# Design review: a nanobody against the tcpP carrier domain

Target, the carrier domain of the nonribosomal peptide synthetase tcpP from Claviceps purpurea: ATADTKLSALMNTMSEALTIPAQMIRPELSFTDVGGNSLLAIKMLSALRQKGLSLSMSSLFLLPTISEISNHIIEFD

Starting binder, a 122-residue nanobody: EVQLVESGGGLVQPGGSLTLSCAASGSVSSINIMAWYRQAPGKKRELVAGIFRGGSTWYMDSVKGRFTISRDNAKNSVYLQMNSLRAEDTAVYYCAAIAFDPRDLAIRELYWGQGTLVTVSS

Computed backbone of the complex, before any changes:
Amino acid sequence: ATADTKLSALMNTMSEALTIPAQMIRPELSFTDVGGNSLLAIKMLSALRQKGLSLSMSSLFLLPTISEISNHIIEFD
Amino acid sequence: EVQLVESGGGLVQPGGSLTLSCAASGSVSSINIMAWYRQAPGKKRELVAGIFRGGSTWYMDSVKGRFTISRDNAKNSVYLQMNSLRAEDTAVYYCAAIAFDPRDLAIRELYWGQGTLVTVSS
């Protein structure tokens, strides 16, 4: 899949799962910038899995931006 | 549970300034996002500006450089400084907050204030 597809899926999932206005989610922000925490991370990873996307907990917290996090998303069937 | 009370609306001439205030009470530590929306007659409510708990801000294009959102943590208040006001800024302005449910931190709720009218008119 393209980088745009993974980035869009991540940002849409953040908007839906975390109740964040879509306009406020920008690729240069981090998961913690948008108010992410351990419980929300579990919710995010679950929502991504329902879309066939895999991402590690460490990627959400340790990578500096949503853009970089999206590069670590792995598609599965 | 979060309660929001806006103030500061009024009548102002074009080019003028107003400061809107929004005081939050209740479960204020659970608030992730505070935002200002506005609704002009005959138009849909639109997001004007927002601020995350960590301080990152967002503005709609038509207000960038004229409006500033800020937060006073000691007063649990969010402000919208509106400068260089134009007739098209006339609307009811609503404070909004997105907060965690205290019983299940994975659930978020959206809360609204009552609205405060801003009229920009000569």

The site spans the target's helical residues L18, Q23, M24, L39, L40 and K43 and its loop residues T19, I20, P21, E28, L29, D33, V34 and G35. At the start, the binder's CDR1 and CDR2 cover target I20, Q23, M24 and V34, while CDR3 meets target L18, T19, P21, L39, L40 and K43.

All structures and binding effects here are computed, not measured. Each candidate is built on, and compared with, the best design so far, called the incumbent.

## G50A

Binder G50, in CDR2, only grazes target M24. The G50A candidate is predicted to lower affinity sharply and is dropped. It has no reliable bound structure, so the cause is uncertain, but there may be no room here for even a methyl group.

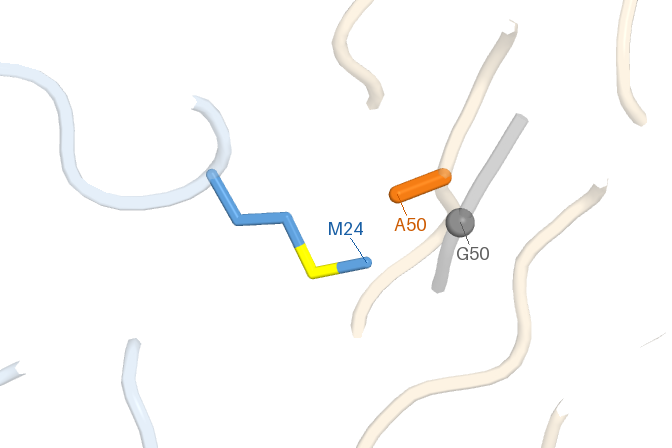
G50A beside target M24, with the old side chain in gray, the new one in orange and the target in blue. Throughout, dashed lines are the polar contacts of just the one model drawn; only those that persist from model to model count as bonds in the text.

## W58Q and I98E

Binder W58 lies against target Q23 and M24 and hydrogen-bonds to the Q23 backbone, while binder I98 covers target T19 and P21. With W58Q and I98E, we'd expect binding to be far weaker than that of the incumbent, which stays. The complex cannot be placed with confidence. Polar side chains probably suit these surfaces poorly, though either mutation could be responsible.

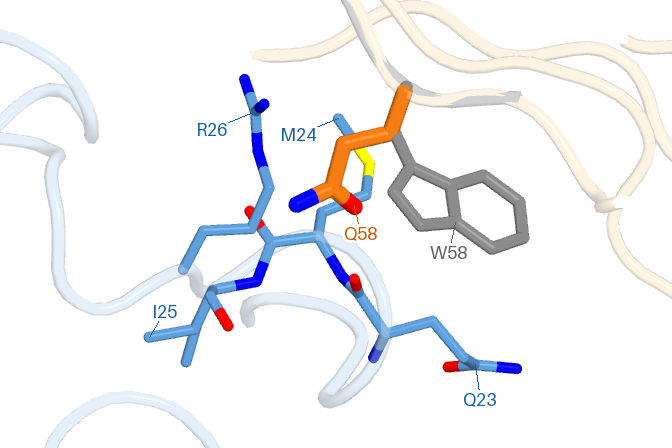
W58Q overlaid on the earlier design's pose, with target Q23, M24, I25 and R26.

## F100I and A106G

In the binder's CDR3, F100 rests on target L40, and A106 makes a backbone hydrogen bond to target K43. With F100I and A106G, predicted affinity is neither gained nor lost, and neither mutation is kept. I100 meets target L18 and T19, and G106 has no persistent partner. The old contacts may matter little, or the new ones may compensate.

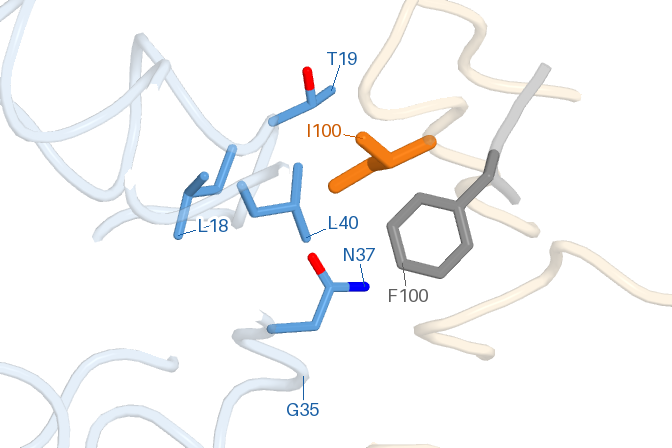
F100I among target L18, T19, G35, N37 and L40.

## I98W

Binder I98 sits against target T19 and P21. On this prediction, I98W would make binding much the same, so isoleucine stays. Tryptophan touches the same two residues, suggesting that the position accepts extra hydrophobic bulk without profiting from it.

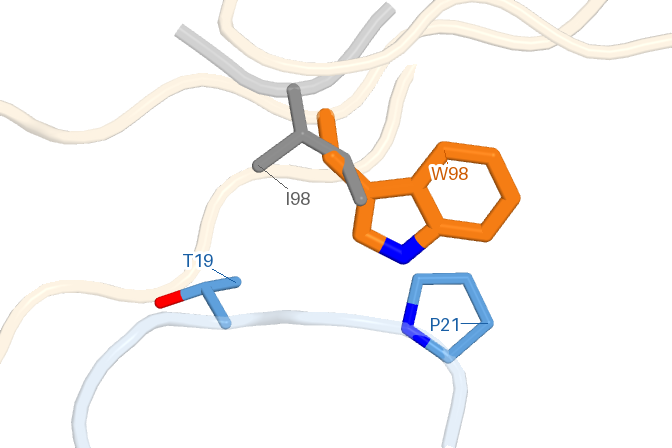
I98W with target T19 and P21.

## G50H and F52N

Binder G50 lies at the edge of target M24, and binder F52 covers target I20, M24 and V34. The candidate with G50H and F52N is modelled as strongly affinity-lowering and is set aside. No dependable binding geometry emerges. Histidine may crowd position 50, and asparagine is probably a poor match for three hydrophobic side chains, but the effects cannot be separated.

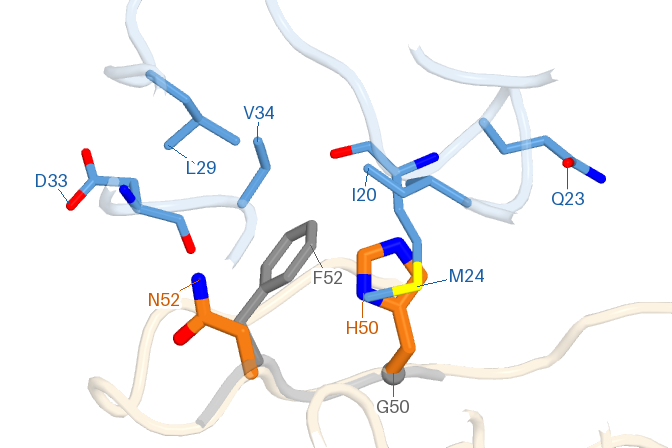
F52N and G50H overlaid on the earlier design's pose, near target I20, M24 and V34.

## S56R

Binder S56, in CDR2, only just reaches target R26, L29 and D33. For S56R, we'd expect stronger binding, and this candidate becomes the incumbent. The arginine lies along target L29 and D33 and forms a salt bridge with D33, while binder L47 gains contact with target P21. A long, positively charged side chain probably helps by reaching a carboxylate that serine hardly engages.

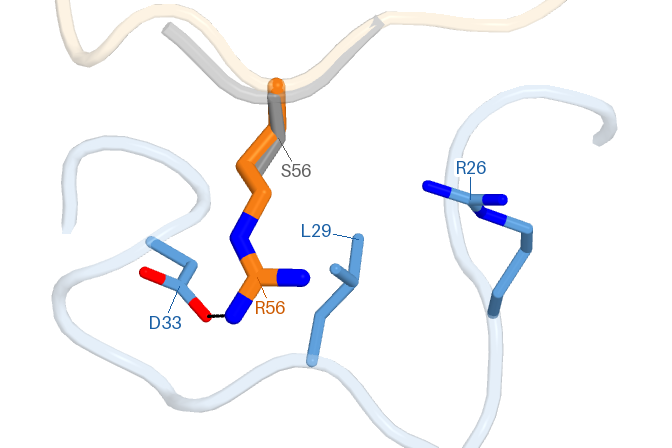
S56R with target R26, L29 and D33.

## R108S

In the new incumbent, binder R108 only brushes target L18, T19 and L40. R108S brings no real gain or loss in computed affinity and is not carried forward. Serine touches target T19 and hydrogen-bonds to it, plausibly an even exchange for arginine's loose contacts.

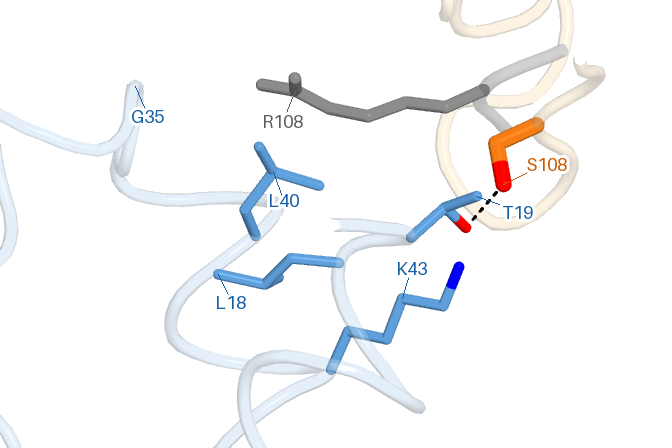
R108S near target L18, T19 and L40.

## W58Y and F100L

Binder W58 still covers target Q23 and M24 and bonds to the Q23 backbone, whereas binder F100 now has no lasting contact. On this prediction, W58Y with F100L would make binding stronger, and both join S56R in the incumbent.

Y58 covers the same residues without the hydrogen bond, so that bond appears dispensable. L100 settles against target L18 and L40. This hydrophobic contact could supply the gain, as could a better fit of the smaller ring.

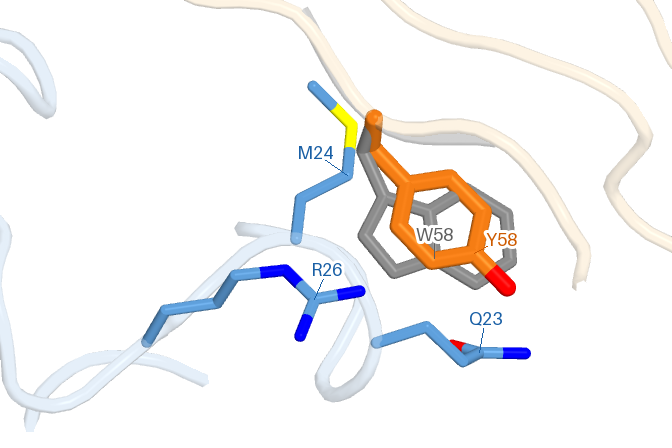
W58Y with target Q23, M24 and R26.

## R56S and Y58F

Binder R56 contacts target L29 and pairs with target D33, while binder Y58 covers target Q23 and M24. Combining R56S and Y58F is predicted to lower affinity greatly, so the incumbent stands. The bound arrangement is uncertain. Losing the salt bridge probably hurts, but the starting design docks with serine at 56, so the missing tyrosine hydroxyl or the changed background may also matter.

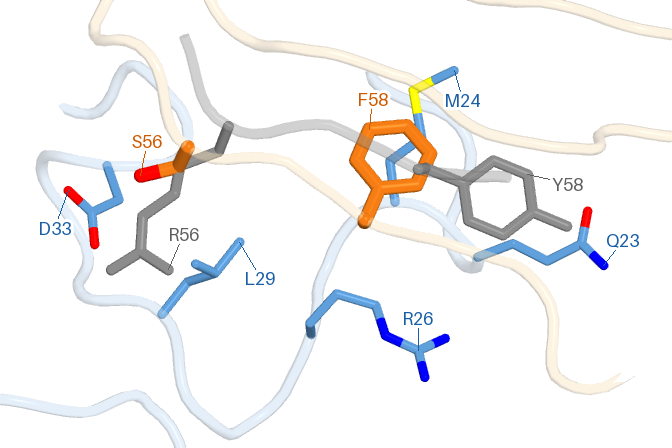
Y58F and R56S with target Q23, M24, R26, L29 and D33.

## G54S and I107R

Neither G54 in the binder's CDR2 nor I107 in its CDR3 touches the target consistently. With G54S and I107R, we'd expect binding to be stronger than the incumbent's, and both are adopted.

S54 meets target D33 and hydrogen-bonds to its backbone. R107 finds no stable partner, although binder L105 regains contact with target L39. A small hydroxyl side chain reaching the target loop is the most visible explanation, but an indirect effect of R107 on CDR3 remains possible.

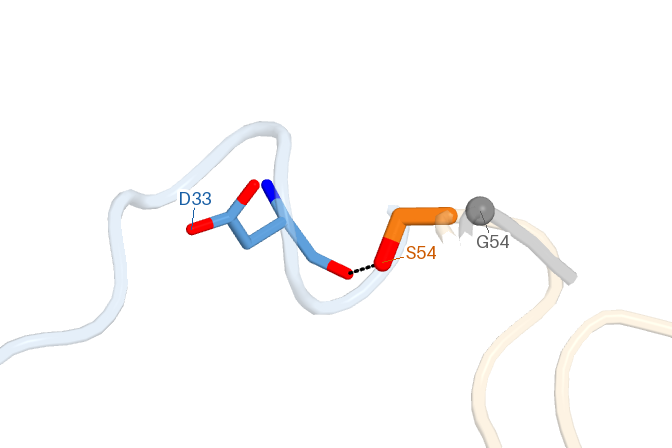
G54S beside target D33.

## Y58L

Binder Y58 spans target Q23 and M24. As a result of Y58L, much predicted affinity is lost, and tyrosine stays. Leucine reaches only M24. Binder F52 shifts from target I20 to L29, and binder S54 loses its hold on target D33. A new hydrogen bond from binder R108 to the target G35 backbone does not compensate. The broad ring may help seat the whole of CDR2.

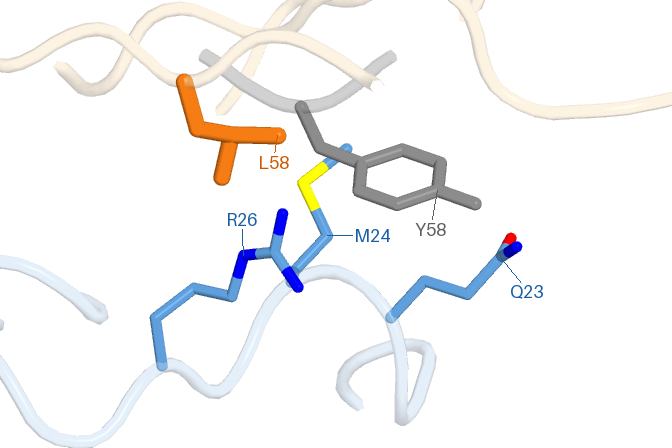
Y58L with target Q23, M24 and R26.

## F52M and R56N

Binder F52 sits on target I20, M24 and V34, and binder R56 touches target L29 and forms the D33 salt bridge. On this prediction, F52M with R56N would make binding far weaker, so neither is kept.

M52 retains target M24 and V34 but trades I20 for L29. N56 keeps only target L29, and binder R108 loses contact with target T19. Both the uncovered I20 and the missing charge pair are plausible causes.

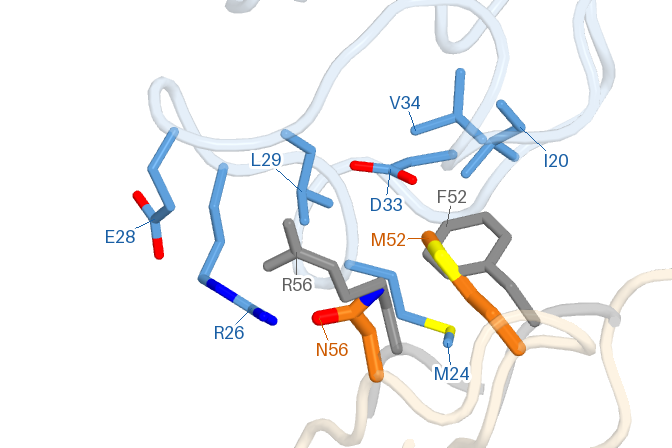
F52M and R56N among target I20, M24, L29, D33 and V34.

## F52W

Binder F52 occupies the hydrophobic patch of target I20, M24 and V34. F52W is computed to be strongly affinity-lowering and is rejected. Tryptophan keeps target M24 and V34 and bonds to the target D33 backbone, but loses I20. Binder N32 and S54 also lose their hydrogen bonds to the backbones of target V34 and D33, respectively. The larger ring seems to gain its own bond at its neighbours' expense.

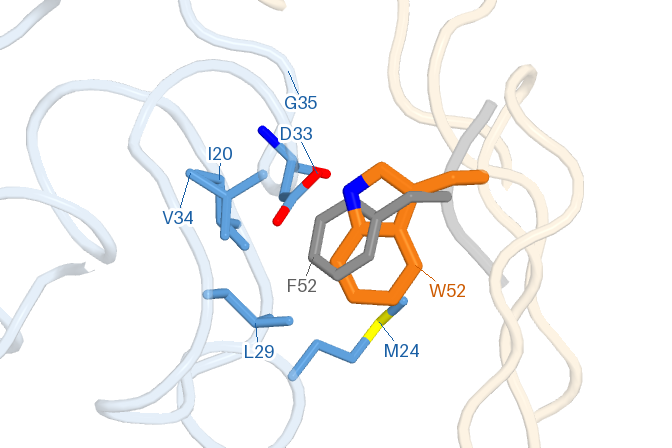
F52W near target I20, M24, D33 and V34.

## I33F

Binder I33, in CDR1, nestles against target I20 and M24. For I33F, we'd expect much weaker binding, and the incumbent is unchanged. The ring meets target P21 and M24. Binder I98 moves from target T19 and P21 to I20, and binder R108 leaves target T19 to bond with the G35 backbone. Extra bulk in CDR1 probably displaces CDR3.

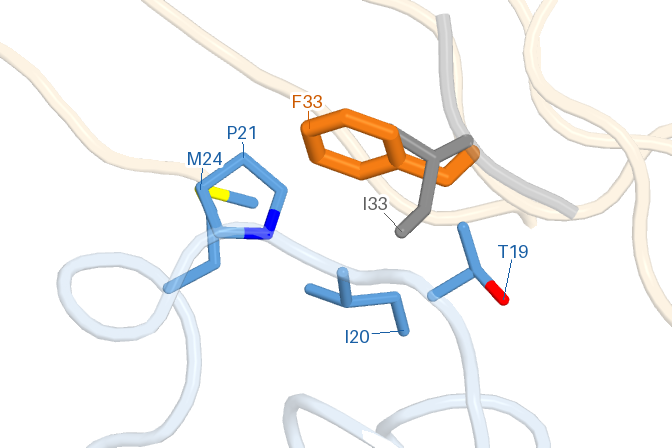
I33F with target T19, I20, P21 and M24.

## F52P and R108G

Binder F52 contacts target I20, M24 and V34, and binder R108 leans on target T19. With F52P and R108G, a great deal of predicted affinity is lost, and both are discarded. There is no trustworthy complex to inspect. Since position 108 tolerates serine in an earlier background, suspicion falls on proline, which removes the aromatic ring and constrains the backbone, though glycine may contribute.

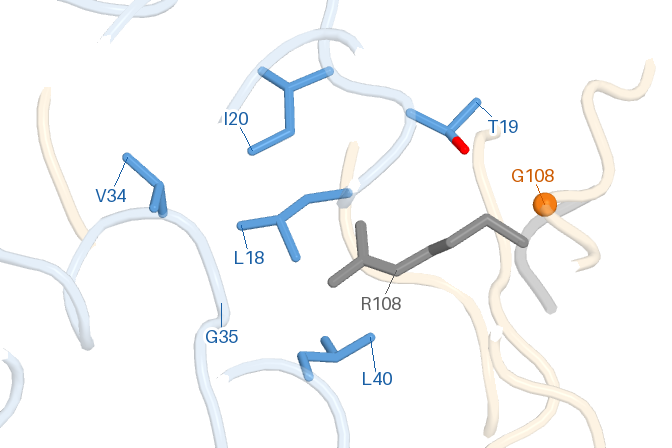
R108G overlaid on the earlier design's pose, near target L18, T19, G35 and L40.

## F52E and I98V

Binder F52 covers target I20, M24 and V34, while binder I98 meets target T19 and P21. On this prediction, F52E with I98V would make binding far weaker, so the incumbent remains. The binder's placement is unresolved. A carboxylate on a hydrophobic patch seems costlier than shortening isoleucine by a carbon, but neither mutation is tested alone.

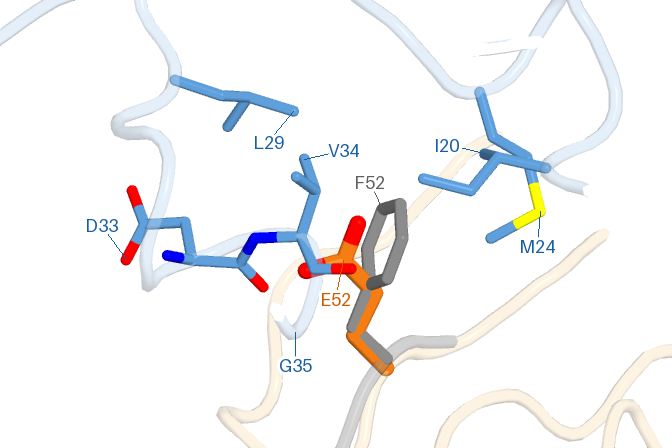
F52E overlaid on the earlier design's pose, near target I20, M24, D33 and V34.

## The resulting design and what the target favors

The best design carries G54S, S56R, W58Y, F100L and I107R: EVQLVESGGGLVQPGGSLTLSCAASGSVSSINIMAWYRQAPGKKRELVAGIFRSGRTYYMDSVKGRFTISRDNAKNSVYLQMNSLRAEDTAVYYCAAIALDPRDLARRELYWGQGTLVTVSS

It is predicted to bind far more strongly than the starting nanobody, and its interface is modelled with confidence.

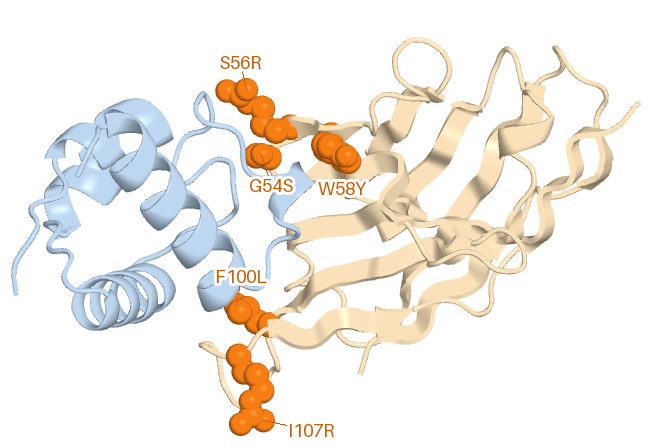
The final complex, with the target in pale blue, the binder in pale orange and the side chains that differ from the start as orange spheres.

The predictions favor a closely fitted hydrophobic core over target I20, M24 and V34, supplied by binder I33 and F52, with binder N32 bonding to the V34 backbone. At binder position 58, tyrosine or the original tryptophan covers target Q23 and M24. Around target D33 they favor polar partners: arginine at binder position 56 for the salt bridge, the only gain traced to a single mutation, and probably serine at 54 for the backbone hydrogen bond.

The binder's CDR3 appears more permissive. Position 98 accepts isoleucine or tryptophan against target T19 and P21, and position 108 accepts arginine or serine. L100 and R107 each arrive in a favorable pair, but neither holds a steady contact in the final complex, so their own value is unclear.

The predictions argue against enlarging binder G50, I33 or F52, and against leucine at 58. With less certainty, because those mutations come in pairs, they also disfavor non-aromatic residues at 52 and giving up the positive charge at 56.